Student: How does a nanobody grip a site where greasy helix side chains and tyrosines lie beside an acidic loop? It has to cover the hydrophobic surface without stranding carboxylates away from water or polar partners.

The target is the hSac2 domain of the human phosphatidylinositide phosphatase SAC2: RSHQELISQLLQSYMKLLLPDDEKFHGGWALIDCDPSLIDATHRDVDVLLLLSNSAYYVAYYDDEVDKVNQYQRLSLENLEKIEIGPEPTLFGKPKFSCMRLHYRYKEASGYFHTLRAVMRNPEEDGKDTLQCIAEMLQITKQAMGSDLPIIEKKLERKSSKPHEDII

The starting nanobody is: QVQLVESGGGVVQPGRSLRLSCAASGFTNPINSMGWYRQAPGKQRELVARISIISGRKNYADSVKGRFTISRDNSKNTMYLQMNSLKPEDTAVYYCAANVPEDVYSSYTYWGQGTQVTVSS

This is the structural model for those sequences.
Amino acid sequence: RSHQELISQLLQSYMKLLLPDDEKFHGGWALIDCDPSLIDATHRDVDVLLLLSNSAYYVAYYDDEVDKVNQYQRLSLENLEKIEIGPEPTLFGKPKFSCMRLHYRYKEASGYFHTLRAVMRNPEEDGKDTLQCIAEMLQITKQAMGSDLPIIEKKLERKSSKPHEDII
Amino acid sequence: QVQLVESGGGVVQPGRSLRLSCAASGFTNPINSMGWYRQAPGKQRELVARISIISGRKNYADSVKGRFTISRDNSKNTMYLQMNSLKPEDTAVYYCAANVPEDVYSSYTYWGQGTQVTVSS
């Protein structure tokens, strides 16, 4: 039994707890939120569970010190504007991993996003293939709703998201 | 039914080693972390070592850092605690614990029956 199988089973358990009855589970991943605006004063990476349904995705913040979700956001796929994938933004030195930036509208305004990276079990990997698969799943799911979702490969800008006020 | 079965406890002299094992079975919900706690007579139960499934992160009580090592064998669904350089103050009942999601914001902890570790000359 691989470590990935254990994570998948845990994500399915959280799916049953989070998704409303009228949403169908499409996929789930354990990721790390590395957006500096969401990291606490110690600048530690934050564990995230990303869950995808037929109409929305969920970003759930997991505290592995106390084994629970502290808060989560439900984000309609209709508001997901674009996905960027590229090397992590760095101030100094070479990027160590790829990031995926999910841009969304909130209260009809743009400028909100999450910056996520894969959990790397193998130090020789940068996580891009995993992120590309996730991005394609989000894209296919949104296309099934009748709208396109651009996936753009680019060097990510070092910037912070607008603050999101409604977190559950 | 859920079972956590500890083994490997005993009586040893100071400076010696013991290896505790915990076999988990019967879980219908996935485990998000496993750990070892201990309770000495007249004291509160305290965390000794813990391992998270999502992150693989290991956490240790300050009093055991550098001496104790937690590990897990996913193929056997078994967790271990290697206890080196044992001291009399390590004497306690050691409990295996497994934590599972209960609700979105909460989790539930299952406990084993405990195994006695006694460090004395």
């Amino acid at each position: 039994r691989s470590h990935q199988e254990l994570i998948s089973q845990l994500l399915q358990s959280y799916m049953k707890l989070l998704l409303p009855d009228d949403e169908k589970f499409h996929g789930g991943w354990a990721l790390i939120d590395c957006d500096p605006s969401l990291i606490d004063a110690t600048h530690r990476d934050v564990d995230v569970l990303l869950l995808l349904s037929n109409s929305a995705y969920y970003v759930a913040y997991y505290d592995d010190e106390v084994d629970k979700v502290n808060q989560y956001q439900r984000l309609s796929l209709e508001n997901l504007e674009k996905i960027e994938i590229g090397p992590e933004p760095t101030l100094f030195g070479k990027p160590k991993f790829s990031c995926m930036r999910l841009h969304y509208r909130y209260k009809e305004a743009s400028g909100y996003f999450h910056t996520l990276r894969a959990v790397m079990r193998n130090p020789e990997e940068d996580g891009k293939d995993t992120l590309q698969c996730i991005a394609e799943m989000l894209q296919i799911t949104k296309q099934a709703m009748g709208s396109d979702l651009p996936i753009i490969e680019k060097k990510l800008e070092r910037k912070s998201s607008k603050p999101h006020e409604d977190i559950i | 039914q859920v079972q956590l079965v500890e083994s490997g406890g005993g009586v040893v002299q100071p400076g010696r080693s013991l290896r505790l094992s915990c076999a988990a079975s019967g879980f219908t919900n996935p485990i998000n972390s496993m750990g070892w706690y201990r309770q000495a007579p007249g004291k509160q139960r305290e965390l000794v070592a813990r391992i998270s499934i999502i992150s693989g992160r290991k956490n240790y009580a300050d009093s055991v850092k550098g001496r104790f090592t937690i590990s897990r064998d996913n193929s056997k669904n078994t967790m271990y605690l290697q206890m080196n350089s044992l001291k009399p103050e390590d004497t306690a009942v050691y409990y295996c614990a497994a934590n599972v999601p209960e609700d979105v914001y909460s989790s539930y902890t299952y406990w084993g029956q405990g195994t006695q570790v006694t460090v004395s000359s």

Tutor: Every structure and outcome here comes from computation rather than from measurement. Numbering is sequential along each chain and follows no antibody scheme. Each trial alters the parent, the best design so far.

Student: The first trial is Arg57→Lys in the binder's CDR2, where arginine only grazes target Asp64. What happens?

Tutor: Predicted binding is about the same, so the parent stays. Lysine forms a salt bridge with target Glu65, but an exposed ion pair may barely repay the water it displaces.

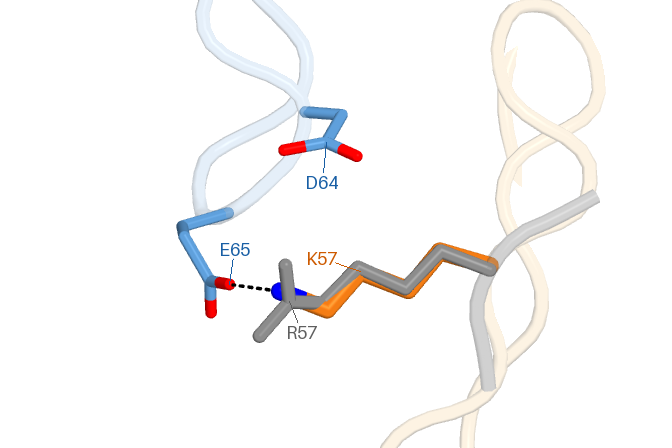
Arg57→Lys near target Asp64 and Glu65, with the old side chain gray, the new one orange and target residues blue. The close-ups each come from a single predicted structure, whose polar contacts are dashed; the discussion ignores those that don't recur across predictions.

Student: What about Asp103→Gly + Tyr105→Phe in CDR3? Aspartate skims target Tyr14 and Leu17. Tyrosine rests on target Val69, Asn70 and Tyr72 and hydrogen-bonds to the Ile168 backbone.

Tutor: The pair is expected to help, and both changes enter the parent. Phenylalanine keeps that packing and trades the hydrogen bond for packing against Ile168, while glycine remains peripheral. Shedding polar groups beside hydrophobic surface may help, but neither change can be credited alone.

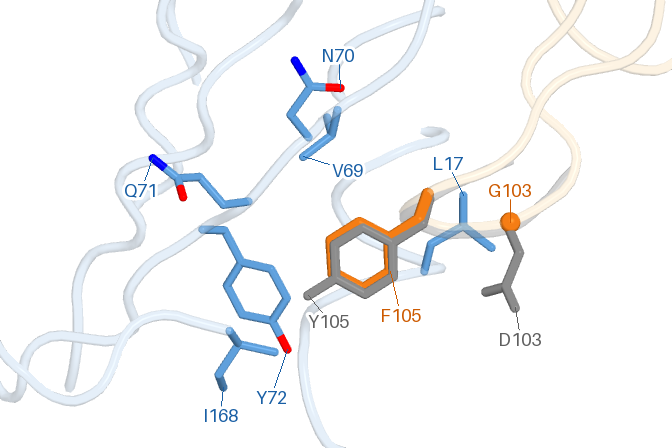
Asp103→Gly + Tyr105→Phe with target Leu17, Val69, Tyr72 and Ile168.

Student: And Ile31→Trp + Ser52→Leu, in CDR1 and CDR2? The old residues merely brush target Leu10 and Asp64, respectively.

Tutor: This design is predicted to bind worse and is dropped. Leucine meets target Tyr62 and Asp64, tryptophan adds little, and binder Asn32 and Ile54 lose their packing against target Leu10. The added bulk may displace these neighbors.

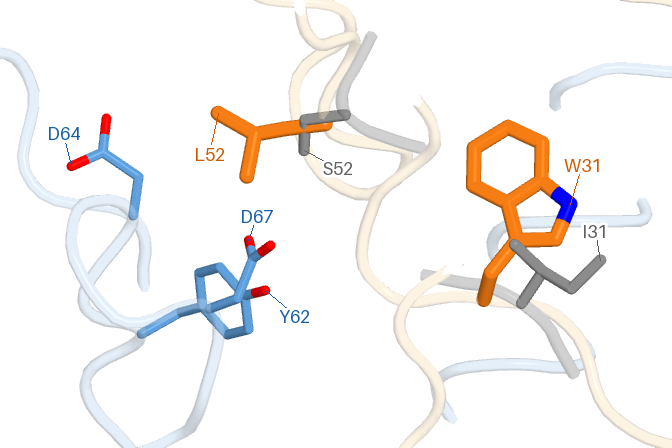
Ile31→Trp + Ser52→Leu with target Tyr62, Asp64 and Asp67.

Student: Take Asn32→Leu + Val104→Phe. In CDR1, asparagine touches target Leu10 and hydrogen-bonds to Tyr62 and the Asp67 backbone. In CDR3, valine lies against target Leu17, Leu18 and Tyr72.

Tutor: Predicted binding hardly moves, and neither change is kept. Phenylalanine reaches target Tyr14, Met15, Ala60 and Val69 while leaving Leu17, and leucine gives up asparagine's hydrogen bonds. Gains and losses may cancel.

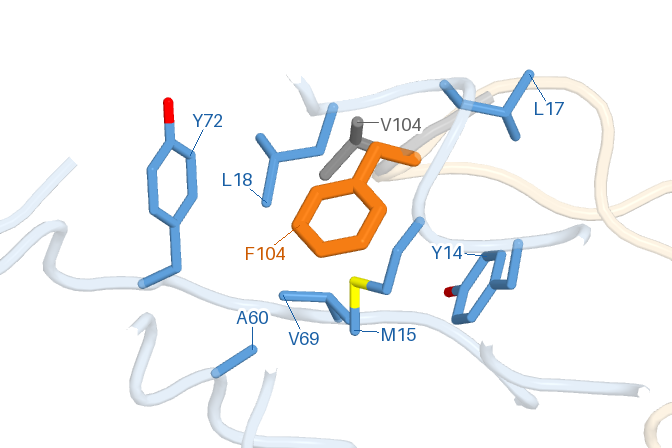
Val104→Phe among target Tyr14, Met15, Leu18, Ala60, Val69 and Tyr72.

Student: What of Asn32→Leu + Phe105→Tyr? Asparagine has those same partners, and phenylalanine covers target Val69, Asn70, Tyr72 and Ile168.

Tutor: No real difference is predicted, so the parent stands. Leucine sits against target Leu10 and Asp67 without hydrogen bonds, while tyrosine regains its bond to the Ile168 backbone. Unless the changes offset each other, that hydroxyl seems to matter little.

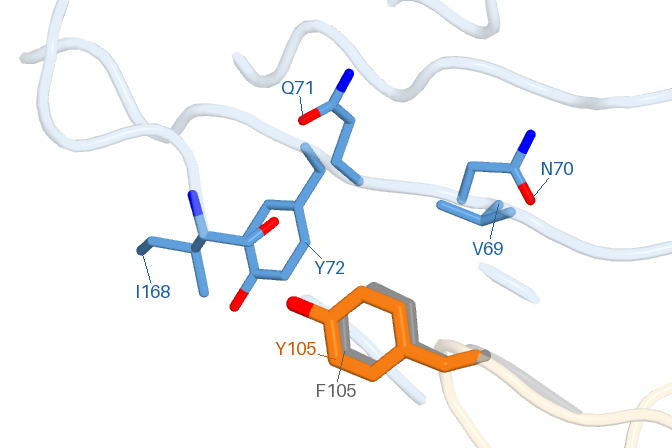
Phe105→Tyr beside target Val69, Asn70, Tyr72 and Ile168.

Student: And Asn32→Gln alone, lengthening the amide that contacts target Leu10, Tyr62 and the Asp67 backbone?

Tutor: It is predicted to stabilize the complex and joins the parent. Glutamine keeps the Leu10 contact and backbone bond, packs against Tyr62 instead of bonding to it, and hydrogen-bonds to target Tyr14. The extra methylene probably lets it span helix and loop.

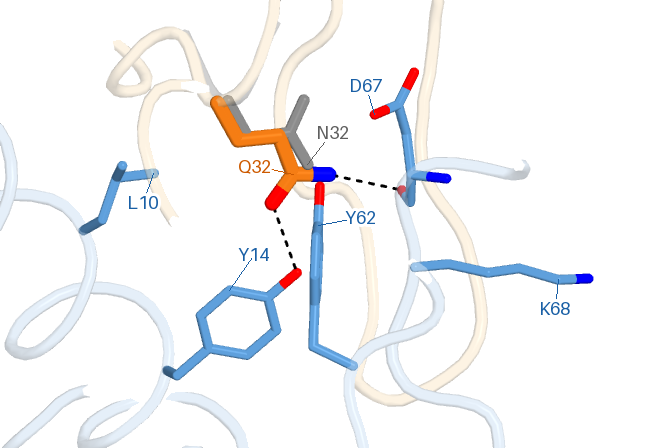
Asn32→Gln among target Leu10, Tyr14, Tyr62 and Asp67.

Student: How does Pro30→Ser + Phe105→Leu fare? The CDR1 proline rests on target Gln9, Leu10 and Ser13, and phenylalanine on the target strand from Val69 to Tyr72, plus Ile168.

Tutor: Predicted binding is weaker, so both are discarded. Serine keeps Leu10 and hydrogen-bonds to Ser13, while leucine retains only Val69 and Tyr72. Reduced packing is a plausible cause, at either position or both.

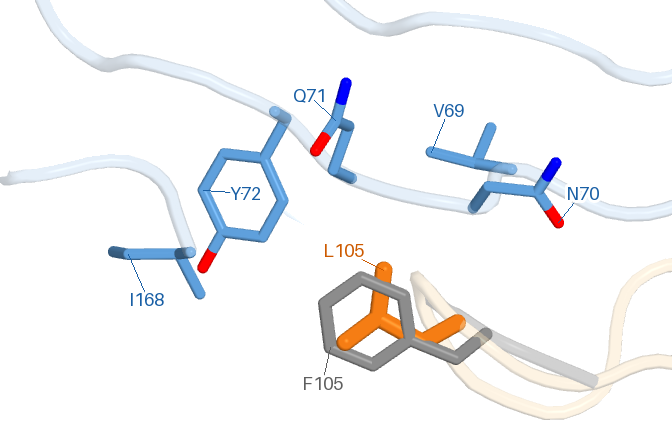
Phe105→Leu with target Val69, Asn70, Gln71, Tyr72 and Ile168.

Student: Consider Gln32→Leu + Ile54→Leu. Glutamine links target Tyr14 to the Asp67 backbone, and the CDR2 isoleucine nestles against target Leu10, Leu49 and Tyr62.

Tutor: The prediction is roughly level, and the parent is retained. Binder Leu32 loses the hydrogen bonds, while binder Leu54 exchanges target Leu49 for Ile7 and Asp47 and bonds through its backbone to target His3. One change may compensate for the other.

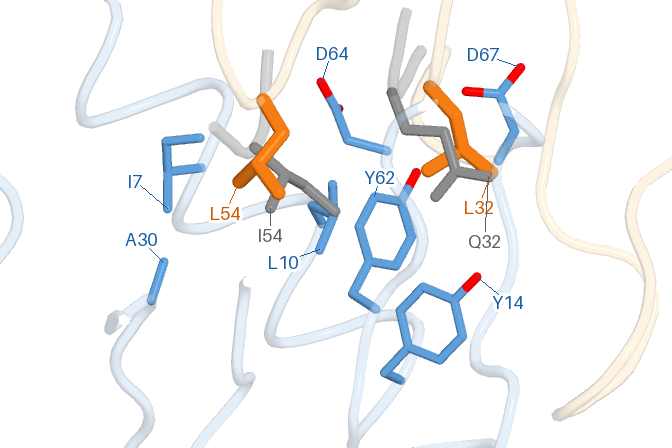
Gln32→Leu + Ile54→Leu with target Ile7, Leu10, Tyr14, Tyr62 and Asp67.

Student: What does Phe105→Gln do, replacing the ring that covers the target strand and Ile168?

Tutor: It is expected to be neutral and is not adopted. Glutamine still lies against target Val69 and Tyr72, and hydrogen-bonds to the Asn70 and Ile168 backbones. Those bonds apparently substitute for the ring's broader packing.

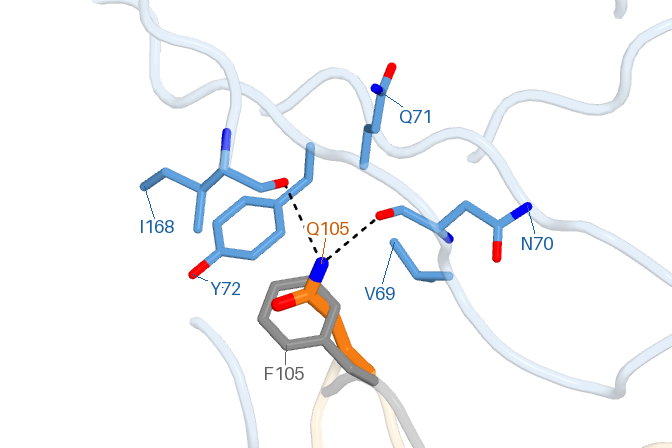
Phe105→Gln with target Val69, Asn70, Tyr72 and Ile168.

Student: And Ser33→Asn in CDR1, where serine hydrogen-bonds to target Asp67?

Tutor: That is a predicted loss, so serine stays. Asparagine still bonds to Asp67 and also presses against it, but binder Ser52 loses its bond to target Asp64, and binder Arg57 its salt bridge to target Asp47. The larger side chain may unsettle the surrounding polar network.

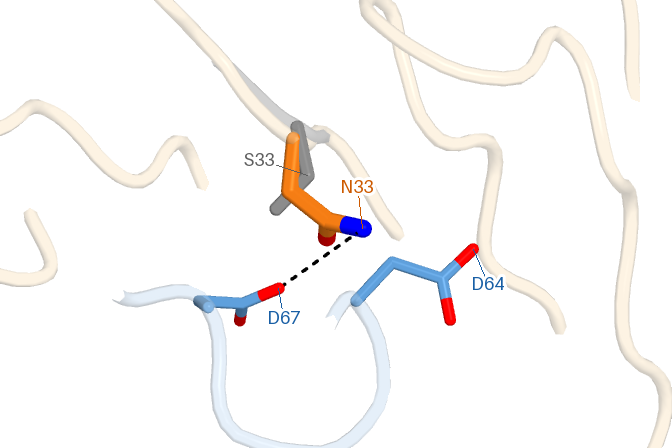
Ser33→Asn near target Asp64 and Asp67.

Student: What about Ser106→Gly in CDR3, where serine scarcely reaches target Lys68?

Tutor: Predicted binding is essentially unchanged, and the parent stays. Glycine makes just as little contact, which suggests this side chain contributes little.

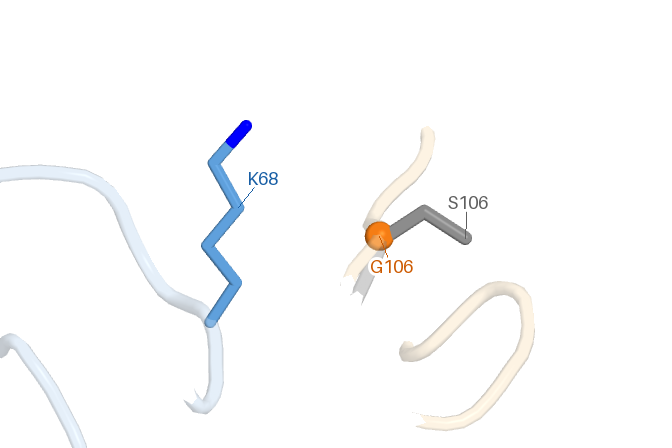
Ser106→Gly near target Lys68.

Student: And Pro30→Arg, removing the ring that sits on target Gln9, Leu10 and Ser13?

Tutor: Neither gain nor loss is predicted, so proline remains. Arginine only skims Leu10 and Ser13, but binder Asn29 picks up target Gln9, and the backbone of binder Ser55 bonds to target Arg121. These contacts may make up the difference.

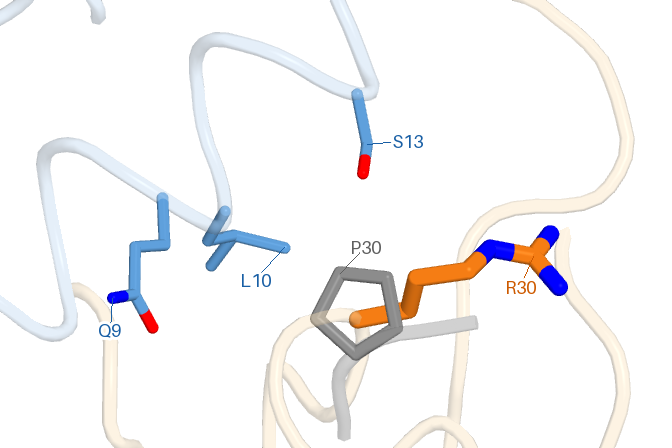
Pro30→Arg beside target Gln9, Leu10 and Ser13.

Student: Take Arg50→Lys + Arg57→Asn in CDR2. Binder Arg50 forms a salt bridge with target Asp67 and bonds to the Asp64 backbone. In this parent, binder Arg57 pairs with target Asp45, Asp47 and Asp64.

Tutor: The result is predicted to bind better and becomes the parent. Lysine keeps both interactions and adds a hydrogen bond to the target's Glu65 backbone, while asparagine replaces the salt bridges with a hydrogen bond to Asp64. Fitting this loop may matter more than total positive charge.

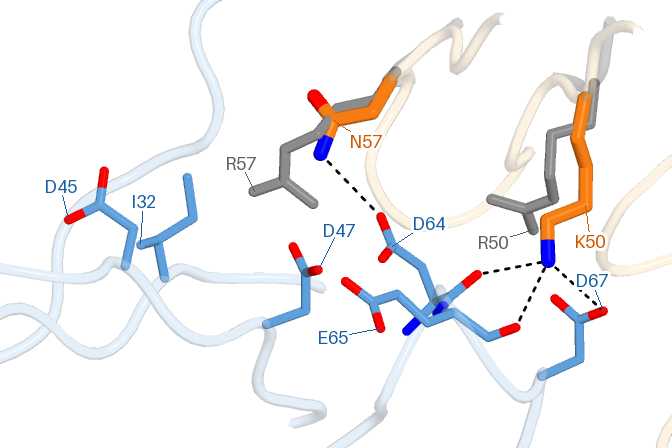
Arg50→Lys + Arg57→Asn with target Asp45, Asp47, Asp64, Glu65 and Asp67.

Student: What happens with Lys50→Arg alone, given lysine's hold on target Asp67 and the Asp64 and Glu65 backbones?

Tutor: It is expected to hurt, so lysine stays. Arginine keeps the salt bridge and the Asp64 bond but misses the Glu65 backbone. This isolates a benefit of lysine when binder Asn57 is present, probably because its compact ammonium group fits among the loop's oxygens.

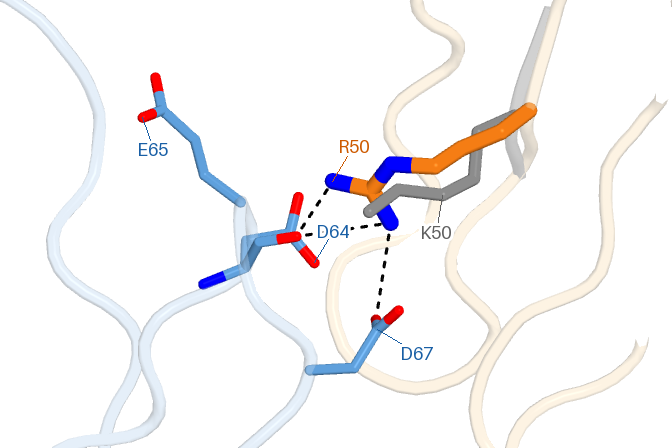
Lys50→Arg beside target Asp64, Glu65 and Asp67.

Student: How about Pro101→Leu + Phe105→Gln in CDR3? Proline touches target Leu10 and Tyr14, and phenylalanine covers the target strand and Ile168.

Tutor: The design is predicted to bind about as well as the parent, which is kept. Leucine leaves Leu10 and lies along target Ser13, Tyr14 and Leu17, while glutamine again bonds to the Asn70 and Ile168 backbones. Both look like even exchanges.

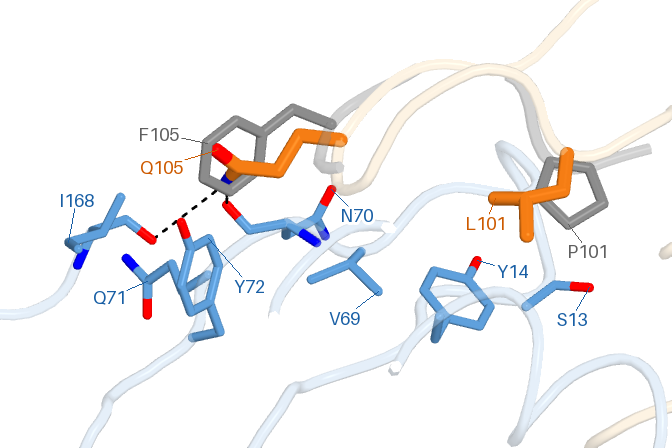
Pro101→Leu + Phe105→Gln with target Ser13, Tyr14, Asn70, Tyr72 and Ile168.

Student: And Gln32→Glu? Glutamine lies against target Leu10 and Tyr62 and bonds to Tyr14 and the Asp67 backbone.

Tutor: This is predicted to destabilize the complex and is rejected. Glutamate bonds to both tyrosines but loses the backbone bond, and binder Asn99 and Ser107 also lose contacts with target Asp67. A carboxylate cannot donate a hydrogen bond, and the acidic loop probably repels it.

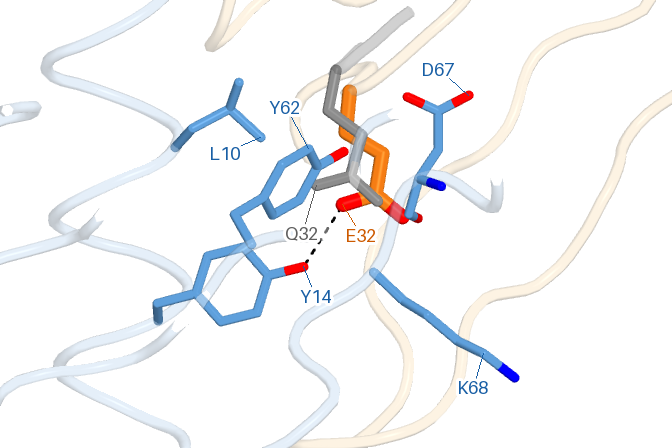
Gln32→Glu among target Leu10, Tyr14, Tyr62 and Asp67.

Student: Which design is best overall?

Tutor: The one carrying Asn32→Gln + Arg50→Lys + Arg57→Asn + Asp103→Gly + Tyr105→Phe. It is predicted to bind far better than the start, with a confidently modelled interface.

Its sequence is: QVQLVESGGGVVQPGRSLRLSCAASGFTNPIQSMGWYRQAPGKQRELVAKISIISGNKNYADSVKGRFTISRDNSKNTMYLQMNSLKPEDTAVYYCAANVPEGVFSSYTYWGQGTQVTVSS

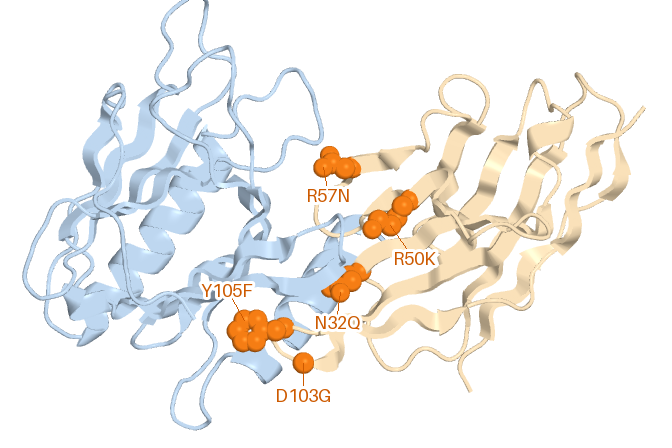
The whole final complex, with the target pale blue, the binder pale orange and side chains that differ from the start as orange spheres.

Student: So what does this target want from a binder?

Tutor: At the acidic loop, the predictions favor well-fitted hydrogen-bond donors. Binder position 50 prefers lysine to arginine, 33 prefers serine to asparagine, and 32 suits a neutral amide long enough to link target Tyr14 with the Asp67 backbone. Binder position 57 need not be charged.

Hydrophobic binder residues at 30, 53, 54, 101 and 104 cover the target helix from Leu6 to Leu18, though larger replacements bring no predicted gain in the combinations tried. Binder position 105 covers the strand with either an aromatic ring or a glutamine that bonds to backbone.

The predictions argue against negative charge at binder position 32, a larger side chain at 33, added bulk at 31 and 52 together, and trimming the packing at 30 and 105 together.